Reshaping an antibody Fv against a TfoX N-terminal domain-containing protein

The surface this antibody Fv covered on its target, a bacterial TfoX N-terminal domain-containing protein, consisted mainly of a helix and the loop after it, with charged and polar side chains surrounding a few hydrophobic ones. All structures and effects on binding described here were computed, not measured.

Target: MPHTSANGYMFSLLNKDGELGIRFSKEVQEKYIQEWDSGLFKSYNSVMHGYVLVPTHMFEDLDKLAKYLSQSYDYVMSLDPK

Starting design: VH: QVQLQESGPGLVKPSETLSLTCTVSGFSVSSYNLHWVRQAPGKGLEWLGVIRKEGYTYYNTPFTSRLTISVDTSKNQFSLKLSSVTAADTAVYYCARLDSAALAHWGQGTLVTVSS VL: EIVLTQSPDFQSVTPKEKVTITCRASQSVDDYLHWYQQKPDQSPKLLIKHASTLVSGIPSRFSGSGSGTDFTLTINSLEAEDAATYYCQQKADVLITFGQGTKLEIK

Co-folded model of the target and the binder:
Amino acid sequence: MPHTSANGYMFSLLNKDGELGIRFSKEVQEKYIQEWDSGLFKSYNSVMHGYVLVPTHMFEDLDKLAKYLSQSYDYVMSLDPK
Amino acid sequence: QVQLQESGPGLVKPSETLSLTCTVSGFSVSSYNLHWVRQAPGKGLEWLGVIRKEGYTYYNTPFTSRLTISVDTSKNQFSLKLSSVTAADTAVYYCARLDSAALAHWGQGTLVTVSS
Amino acid sequence: EIVLTQSPDFQSVTPKEKVTITCRASQSVDDYLHWYQQKPDQSPKLLIKHASTLVSGIPSRFSGSGSGTDFTLTINSLEAEDAATYYCQQKADVLITFGQGTKLEIK
């Protein structure tokens, strides 16, 4: 599966259905789901803890998507290295 | 103060279109994700769909061919249309606002009866 | 679709007793599970968000617990005004679902 990693953590992932998941802190997950009315990201029909689903229409705004990916990168860089 | 109020005809004939409006105050319809939920008499809550603040909709599977949710930002309202109704569509209809990823604010509900 | 199954469907209870209501999800919802109270002829009222966070203004006798698939709503000293139907609801998916409801009546 295509993914991104930093600091020893994955922080974005494409599933087999072509959906994008982005990893955030718990607080940011709640704000994201509120903002986009999305849900939790699934891979192999299982919720991936810490990942939110990117709604399809966000791909129409690549600048905003890039901002969220940068925020996710910053989040995993704030964690203890693996 | 956040308020939501449903309005529309209380009686709709079978095969016609059910049409409801939710008028909101204390916030802009363009700033929140807005939901419709219904409850048949004596039954549980059934989620119908959402219009997201950027205008995108998502509908519950049984309703994808019959349901339209839309927004009118100039009137600070959002609306529901359900086509080809039957007696099974008789319910109290609620509009609700998502807050903290939960349906925190609800209208008082309006009963719609589908009968000839 | 995430199915939420509540237990029991109905319970007749005595004031001041402890009441527990369960909600079981067909797949993990993490803590994106919320509880609502609905009294007759009223709209639902949010009690507990994110499994265990008590909403401002809700009496402290209400509490929630759980994560993943198994969740519990507890009323620690039932009052007469708590006679209502209680629903769990998940927001782990774009498609929102509710449990079938649990009706509490006072003996």
């Amino acid at each position: 599966m295509p993914h991104t990693s930093a600091n020893g953590y994955m922080f974005s992932l494409l599933n087999k259905d072509g959906e994008l998941g982005i990893r955030f802190s718990k607080e940011v997950q709640e704000k994201y789901i509120q903002e986009w009315d999305s849900g939790l990201f699934k891979s192999y029909n299982s919720v991936m803890h810490g990942y939110v689903l990117v709604p399809t229409h966000m791909f129409e705004d690549l600048d905003k998507l890039a901002k969220y990916l940068s925020q996710s990168y910053d989040y995993v860089m704030s964690l203890d290295p693996k | 103060q956040v308020q939501l109020q449903e309005s529309g005809p209380g009686l709709v004939k079978p095969s016609e279109t059910l049409s409801l409006t939710c008028t909101v105050s204390g916030f802009s319809v363009s700033s929140y994700n807005l939901h419709w939920v219904r409850q048949a008499p004596g039954k549980g809550l059934e989620w119908l769909g959402v219009i997201r603040k950027e205008g995108y909709t998502y509908y519950n599977t049984p309703f994808t061919s019959r349901l339209t949710i839309s927004v009118d930002t100039s009137k600070n309202q959002f609306s529901l249309k359900l086509s080809s109704v039957t007696a099974a569509d008789t319910a109290v209809y609620y509009c609700a606002r998502l807050d903290s990823a939960a349906l925190a604010h609800w209208g008082q509900g309006t009963l719609v009866t589908v009968s000839s | 679709e995430i199915v939420l199954t509540q237990s029991p469907d109905f319970q007749s209870v005595t004031p001041k007793e402890k009441v527990t209501i369960t909600c079981r999800a067909s797949q993990s919802v993490d803590d994106y599970l919320h509880w609502y109270q609905q009294k007759p002829d009223q709209s639902p009222k949010l009690l507990i968000k994110h499994a265990s966070t008590l909403v401002s203004g809700i009496p402290s006798r209400f509490s929630g617990s759980g994560s993943g698939t198994d969740f519990t709503l507890t009323i620690n000293s039932l009052e007469a005004e708590d006679a209502a139907t209680y629903y769990c609801q998940q927001k782990a998916d774009v498609l929102i679902t509710f449990g079938q409801g649990t009706k509490l009546e006072i003996k």

Numbering runs sequentially along each chain, without an antibody numbering scheme. Binder residues are marked heavy-chain or light-chain, and unmarked residues belong to the target. Initially, the heavy chain met the helix end and adjoining loop from I33 to D37 and reached H57 and E60, while light-chain contacts included K26, E30, S38 and L40. Each step was made on the best design so far, called the reference.

1. Light-chain Y32K with V94N was predicted to make the binder far less potent than the starting reference. The tyrosine had lain against E30, I33 and L40 and hydrogen-bonded to the E30 backbone, while the valine touched S38. The variant could not be placed reliably. Losing nonpolar contact may have hurt, though neither change was tested alone.

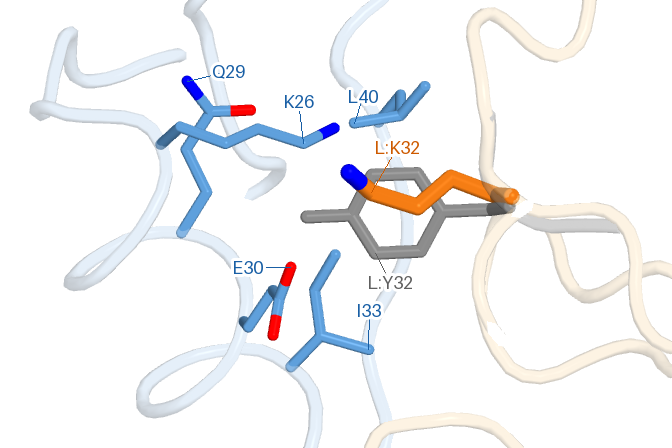
Light-chain Y32K overlaid on the earlier pose near E30, I33 and L40, with the old side chain gray, the new one orange and target residues blue. Dashes in these pictures mark polar contacts in a single prediction; the discussion ignores those that don't recur across predictions.

2. The modelled complex carrying heavy-chain K53F and S100L held far less tightly than the reference. The lysine had formed a salt bridge with E35, which phenylalanine cannot do. The serine had bonded to Q34 through its backbone, and without a dependable pose the leucine's effect remained unclear.

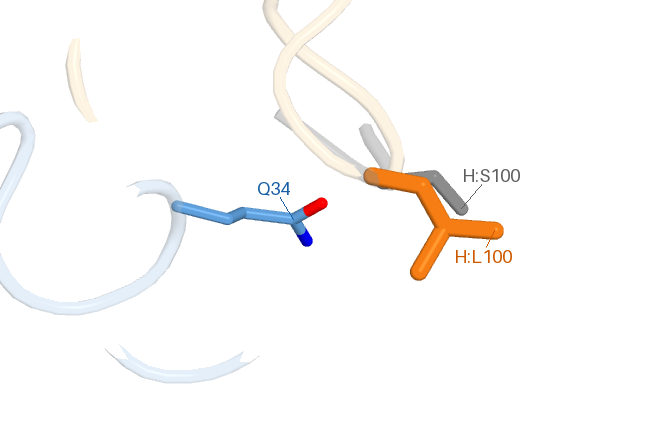
Heavy-chain S100L beside Q34.

3. With light-chain S28P and D30L, predicted binding came out weaker. Proline, like serine, only grazed V47, while leucine traded a hydrogen bond to H49 for packing against L40 and H49. Hydrogen bonds from heavy-chain D99 to Q34 and light-chain Y32 to E30 also disappeared, so the new packing perhaps failed to repay the polar losses.

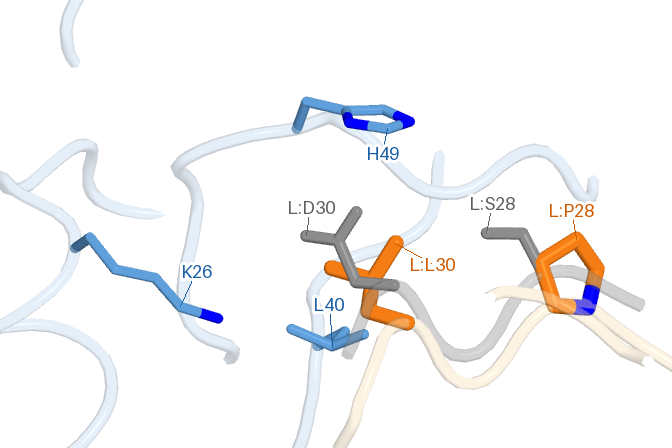
Light-chain D30L and S28P with K26, L40 and H49.

4. The sequence containing heavy-chain Y56R and light-chain D93G was predicted to bind far more loosely. The tyrosine had rested on H57 and hydrogen-bonded to E60, whereas the aspartate only skimmed S38, G39 and K42. No trustworthy pose emerged. Glycine may have loosened CDR-L3, but the two effects could not be separated.

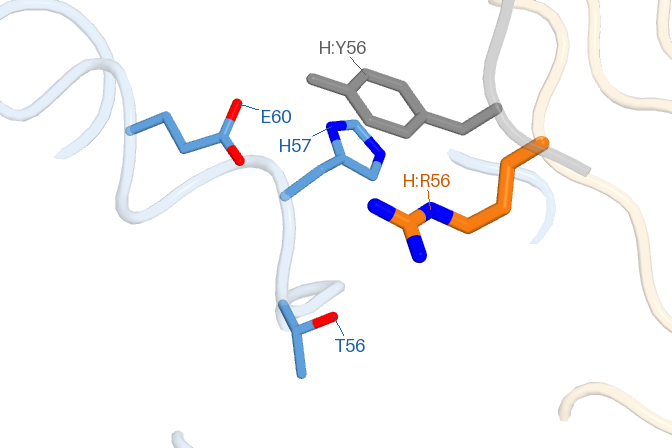
Heavy-chain Y56R near T56, H57 and E60.

5. Heavy-chain R52T and L98I came next, and computed affinity was lowered. The arginine had hydrogen-bonded to the W36 and D37 backbones, which the shorter threonine scarcely reached. Isoleucine lost the leucine's backbone bond to Q34 and its packing against Q34 and D37. A new bond from heavy-chain Y58 to H57 apparently did not compensate.

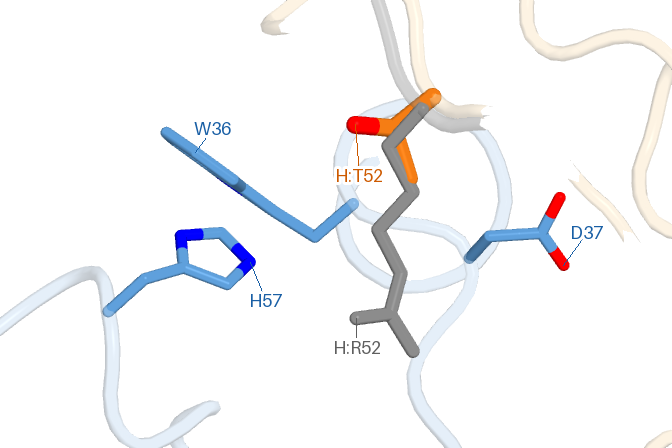
Heavy-chain R52T with W36, D37 and H57.

6. Heavy-chain A101L with light-chain V94P made the binder more potent in the prediction. Leucine kept the backbone bond to Q34 and extended the alanine's packing from I33 to E30 and Q34. Proline retained the S38 contact and added L53. Broader packing plausibly outweighed losses elsewhere, including the bond from heavy-chain Y56 to E60. This design became the reference.

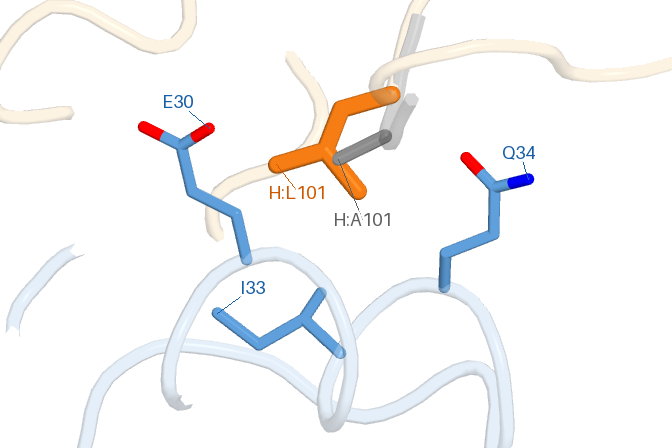
Heavy-chain A101L against E30, I33 and Q34.

7. The complex with heavy-chain R52Y and light-chain Q27W was computed to hold far less tightly. Tyrosine still touched H57 but lost the arginine's W36 contact and its bond to the E35 backbone. Tryptophan exchanged a hydrogen bond with K42 for contact with N45. Both aromatics thus removed hydrogen bonds, a possible cause.

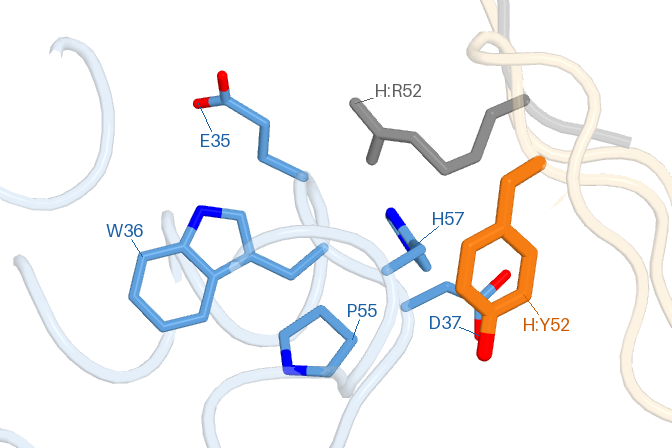
Heavy-chain R52Y among E35, W36, D37 and H57.

8. With heavy-chain Y56N and light-chain A92Q, modelled binding came out far weaker. The tyrosine had leaned on H57, and the alanine had nestled against L40, sharing a backbone-to-backbone hydrogen bond. Such a close approach may leave little room for glutamine, although no reliable pose was available to check.

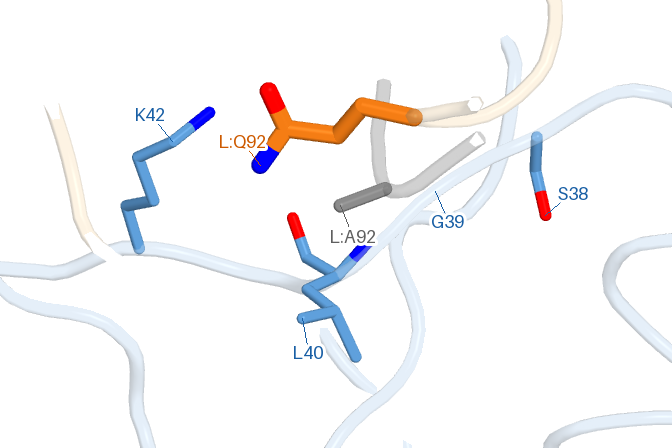
Light-chain A92Q overlaid on the earlier pose near S38, G39, L40 and K42.

9. The sequence containing heavy-chain Y56E and light-chain K91Q bound far more loosely in the calculation. The tyrosine had contacted H57, and the lysine had lain against I33 and D37 while bonding to the S38 backbone. The new pose was uncertain, but both changes made the binder more negative, which probably suited this acidic patch poorly.

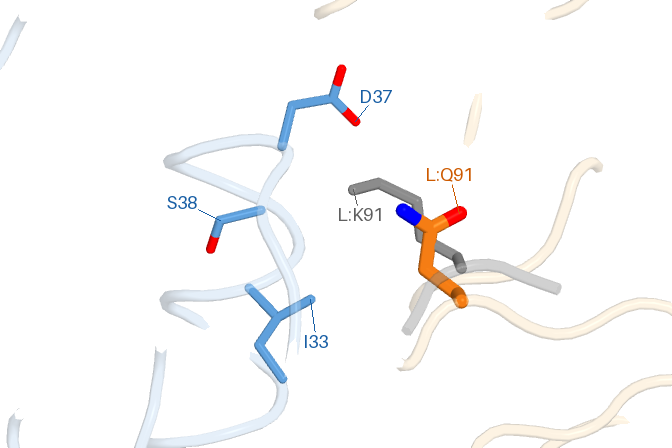
Light-chain K91Q with I33, D37 and S38.

10. For heavy-chain Y56L with D99Y, predicted affinity was sharply lowered. Leucine touched H57 as its predecessor had, and the new tyrosine, like the aspartate, hardly reached Q34. Light-chain K91 even gained a salt bridge to D37, so the contacts did not explain the result.

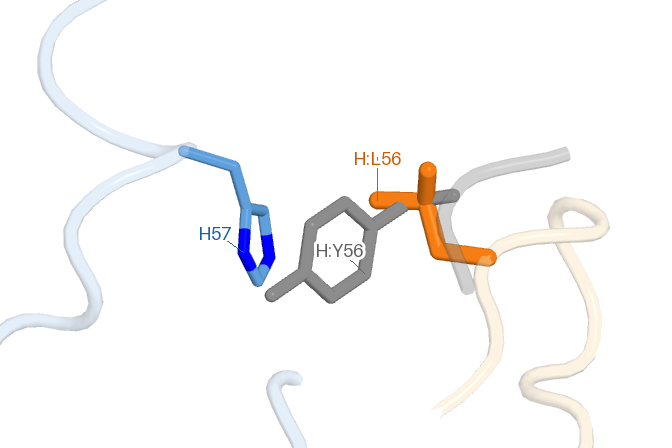
Heavy-chain Y56L beside H57.

11. Heavy-chain V50I with light-chain V29T left predicted potency about the same. Isoleucine preserved the contact with D37, and threonine stayed at the fringe of L40. Heavy-chain R52 gained a salt bridge to D37 while heavy-chain N33 lost its bond to the Q34 backbone, perhaps an even trade. Neither change was kept.

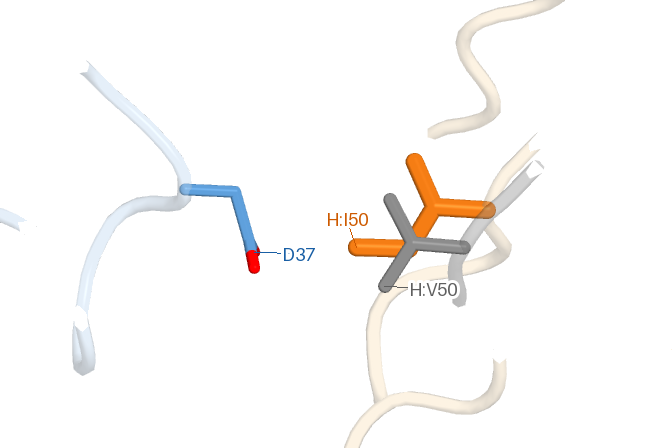
Heavy-chain V50I beside D37.

12. The modelled complex with heavy-chain E54D and Y58R held more tightly than the reference. The glutamate had sat near the like-charged E35, whereas the shorter aspartate merely brushed W36. Arginine replaced a tyrosine lacking steady contact and formed a salt bridge with D37, as did light-chain K91. Less repulsion, more attraction or both could have helped, and the pair was carried forward.

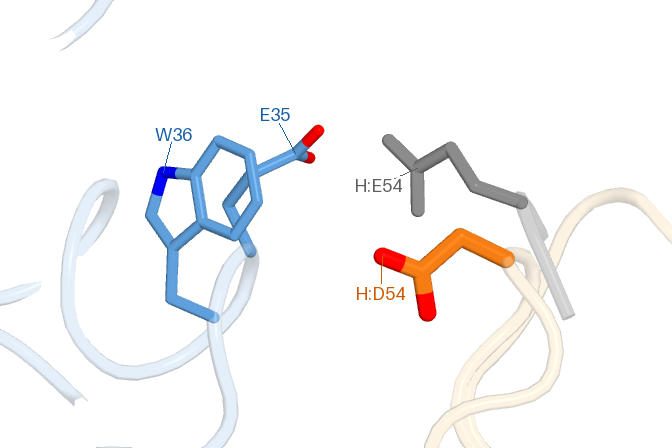
Heavy-chain E54D near E35 and W36.

13. With heavy-chain R52Y and L98K, computed binding came out far weaker than for the new reference. Tyrosine gave up the arginine's hydrogen bonds to H57 and the W36 backbone for one to the D37 backbone. Lysine kept the backbone bond to Q34, added another bond there and paired with D37. Heavy-chain R58 lost its own D37 salt bridge, suggesting that the added charge displaced an existing partner.

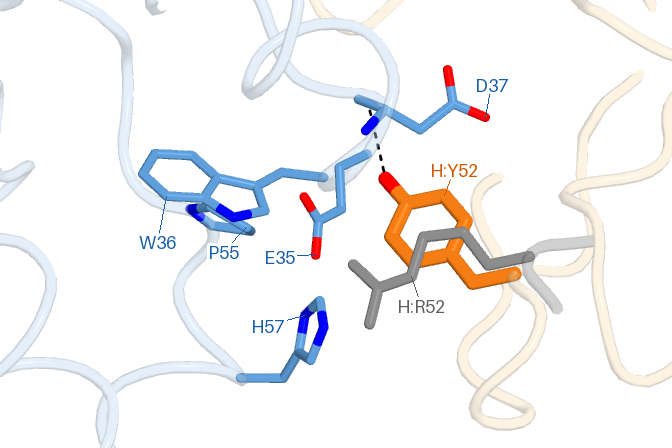
Heavy-chain R52Y with W36, D37 and H57.

14. The sequence containing heavy-chain L101Y and light-chain A92F was predicted to bind far more loosely. The leucine had fitted against E30, I33 and Q34, and the alanine against L40. Aromatic rings may have overfilled either site, but the variant had no convincing placement.

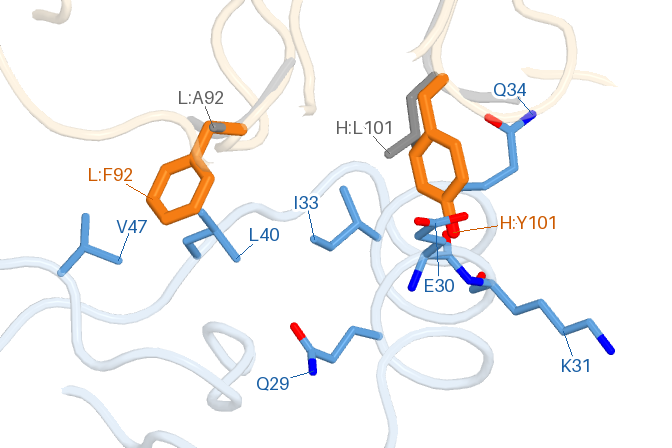
Heavy-chain L101Y and light-chain A92F overlaid on the earlier pose near E30, I33, Q34 and L40.

15. Heavy-chain R52G was paired with L101A, and expected affinity fell steeply. Glycine retained none of the arginine's contacts with W36, D37 and H57. Alanine only grazed I33 and Q34, where leucine had packed and bonded. Trimming both side chains probably left too little grip.

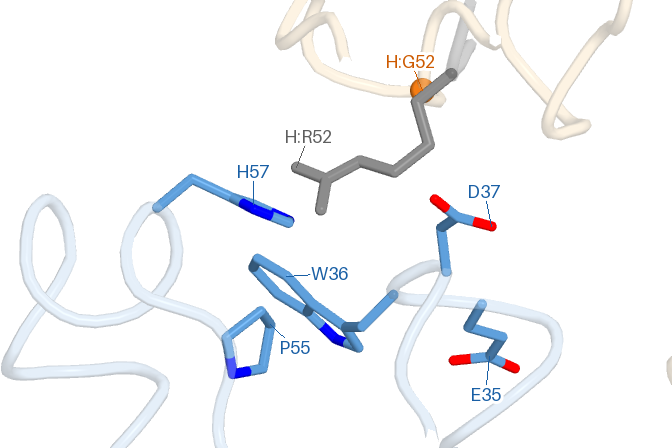
Heavy-chain R52G near W36, D37 and H57.

16. Heavy-chain R52G with L101V was predicted to render the binder far less potent. Glycine again made no lasting contact, and valine kept only the I33 portion of the leucine's footprint. A new bond from heavy-chain S100 to E30 was apparently insufficient, though the glycine's share of the loss remained unknown.

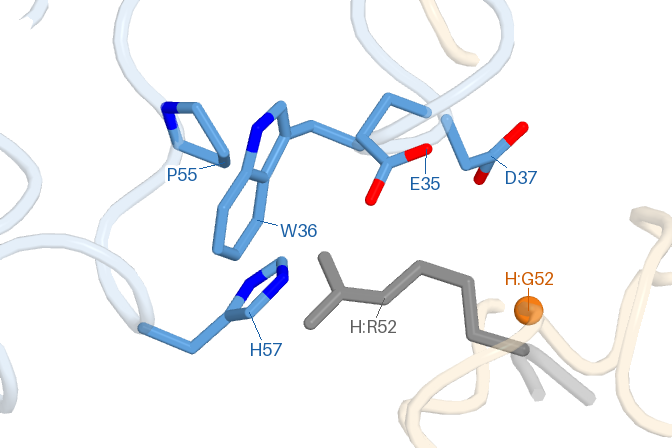
Heavy-chain R52G with E35, W36, D37 and H57.

17. The complex with heavy-chain R52T and Y56R was predicted to hold more tightly than the reference. Threonine kept contact with D37 but relinquished W36 and H57. The new arginine packed against H57 as the tyrosine had and also hydrogen-bonded to it, while heavy-chain R58 added a bond to the D37 backbone. Both changes were kept. Each had appeared in a losing pair (steps 4 and 5), so context seemed to matter: here, neighboring arginines may have taken over the removed one's role.

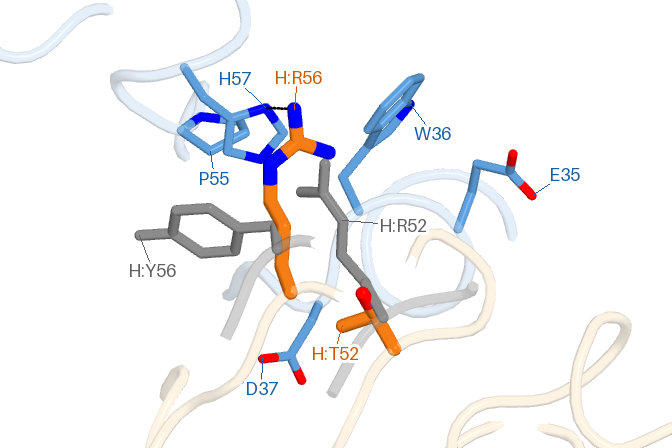
Heavy-chain R52T and Y56R with W36, D37 and H57.

The best design came from step 17 and was predicted to bind far better than the start, with a confidently modelled interface. It carried heavy-chain R52T, E54D, Y56R, Y58R and A101L, plus light-chain V94P.

Final design: VH: QVQLQESGPGLVKPSETLSLTCTVSGFSVSSYNLHWVRQAPGKGLEWLGVITKDGRTRYNTPFTSRLTISVDTSKNQFSLKLSSVTAADTAVYYCARLDSLALAHWGQGTLVTVSS VL: EIVLTQSPDFQSVTPKEKVTITCRASQSVDDYLHWYQQKPDQSPKLLIKHASTLVSGIPSRFSGSGSGTDFTLTINSLEAEDAATYYCQQKADPLITFGQGTKLEIK

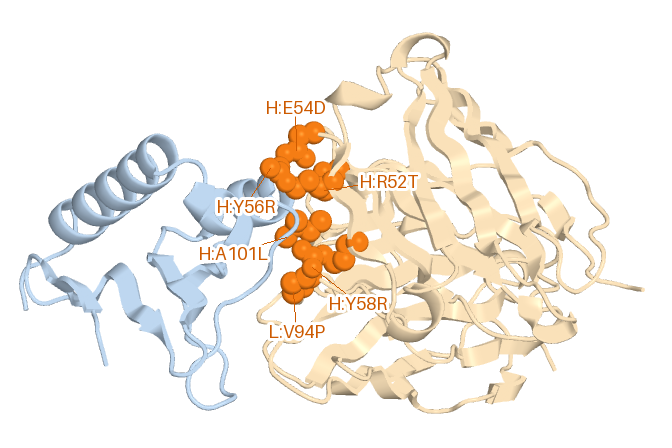
The final complex, with the target pale blue, the binder pale orange and side chains differing from the start shown as orange spheres.

Since all changes came in pairs, preferences at single positions remain inferences. Along the helix, the predictions favored a medium-sized hydrophobic side chain, heavy-chain L101, against E30, I33 and Q34, supported by CDR-H3 backbone bonds to Q34. The favored light chain kept an aromatic, light-chain Y32, over I33 and L40, the small light-chain A92 against L40, and the compact light-chain P94 at S38.

Around the acidic helix end, the predictions favored well-placed positive charge: heavy-chain K53 at E35, and heavy-chain R58 and light-chain K91 at D37, with the short heavy-chain D54 staying clear of E35. Heavy-chain R56 supplied a hydrogen bond to H57, while the acidic light-chain D31 and D93 paired with K26 and K42. The predictions disfavored pairs that enlarged light-chain A92, shrank heavy-chain L101 or made it aromatic, or removed the lysines facing E35 and D37. Replacing heavy-chain R52 was favored only as threonine, with arginines at heavy-chain positions 56 and 58.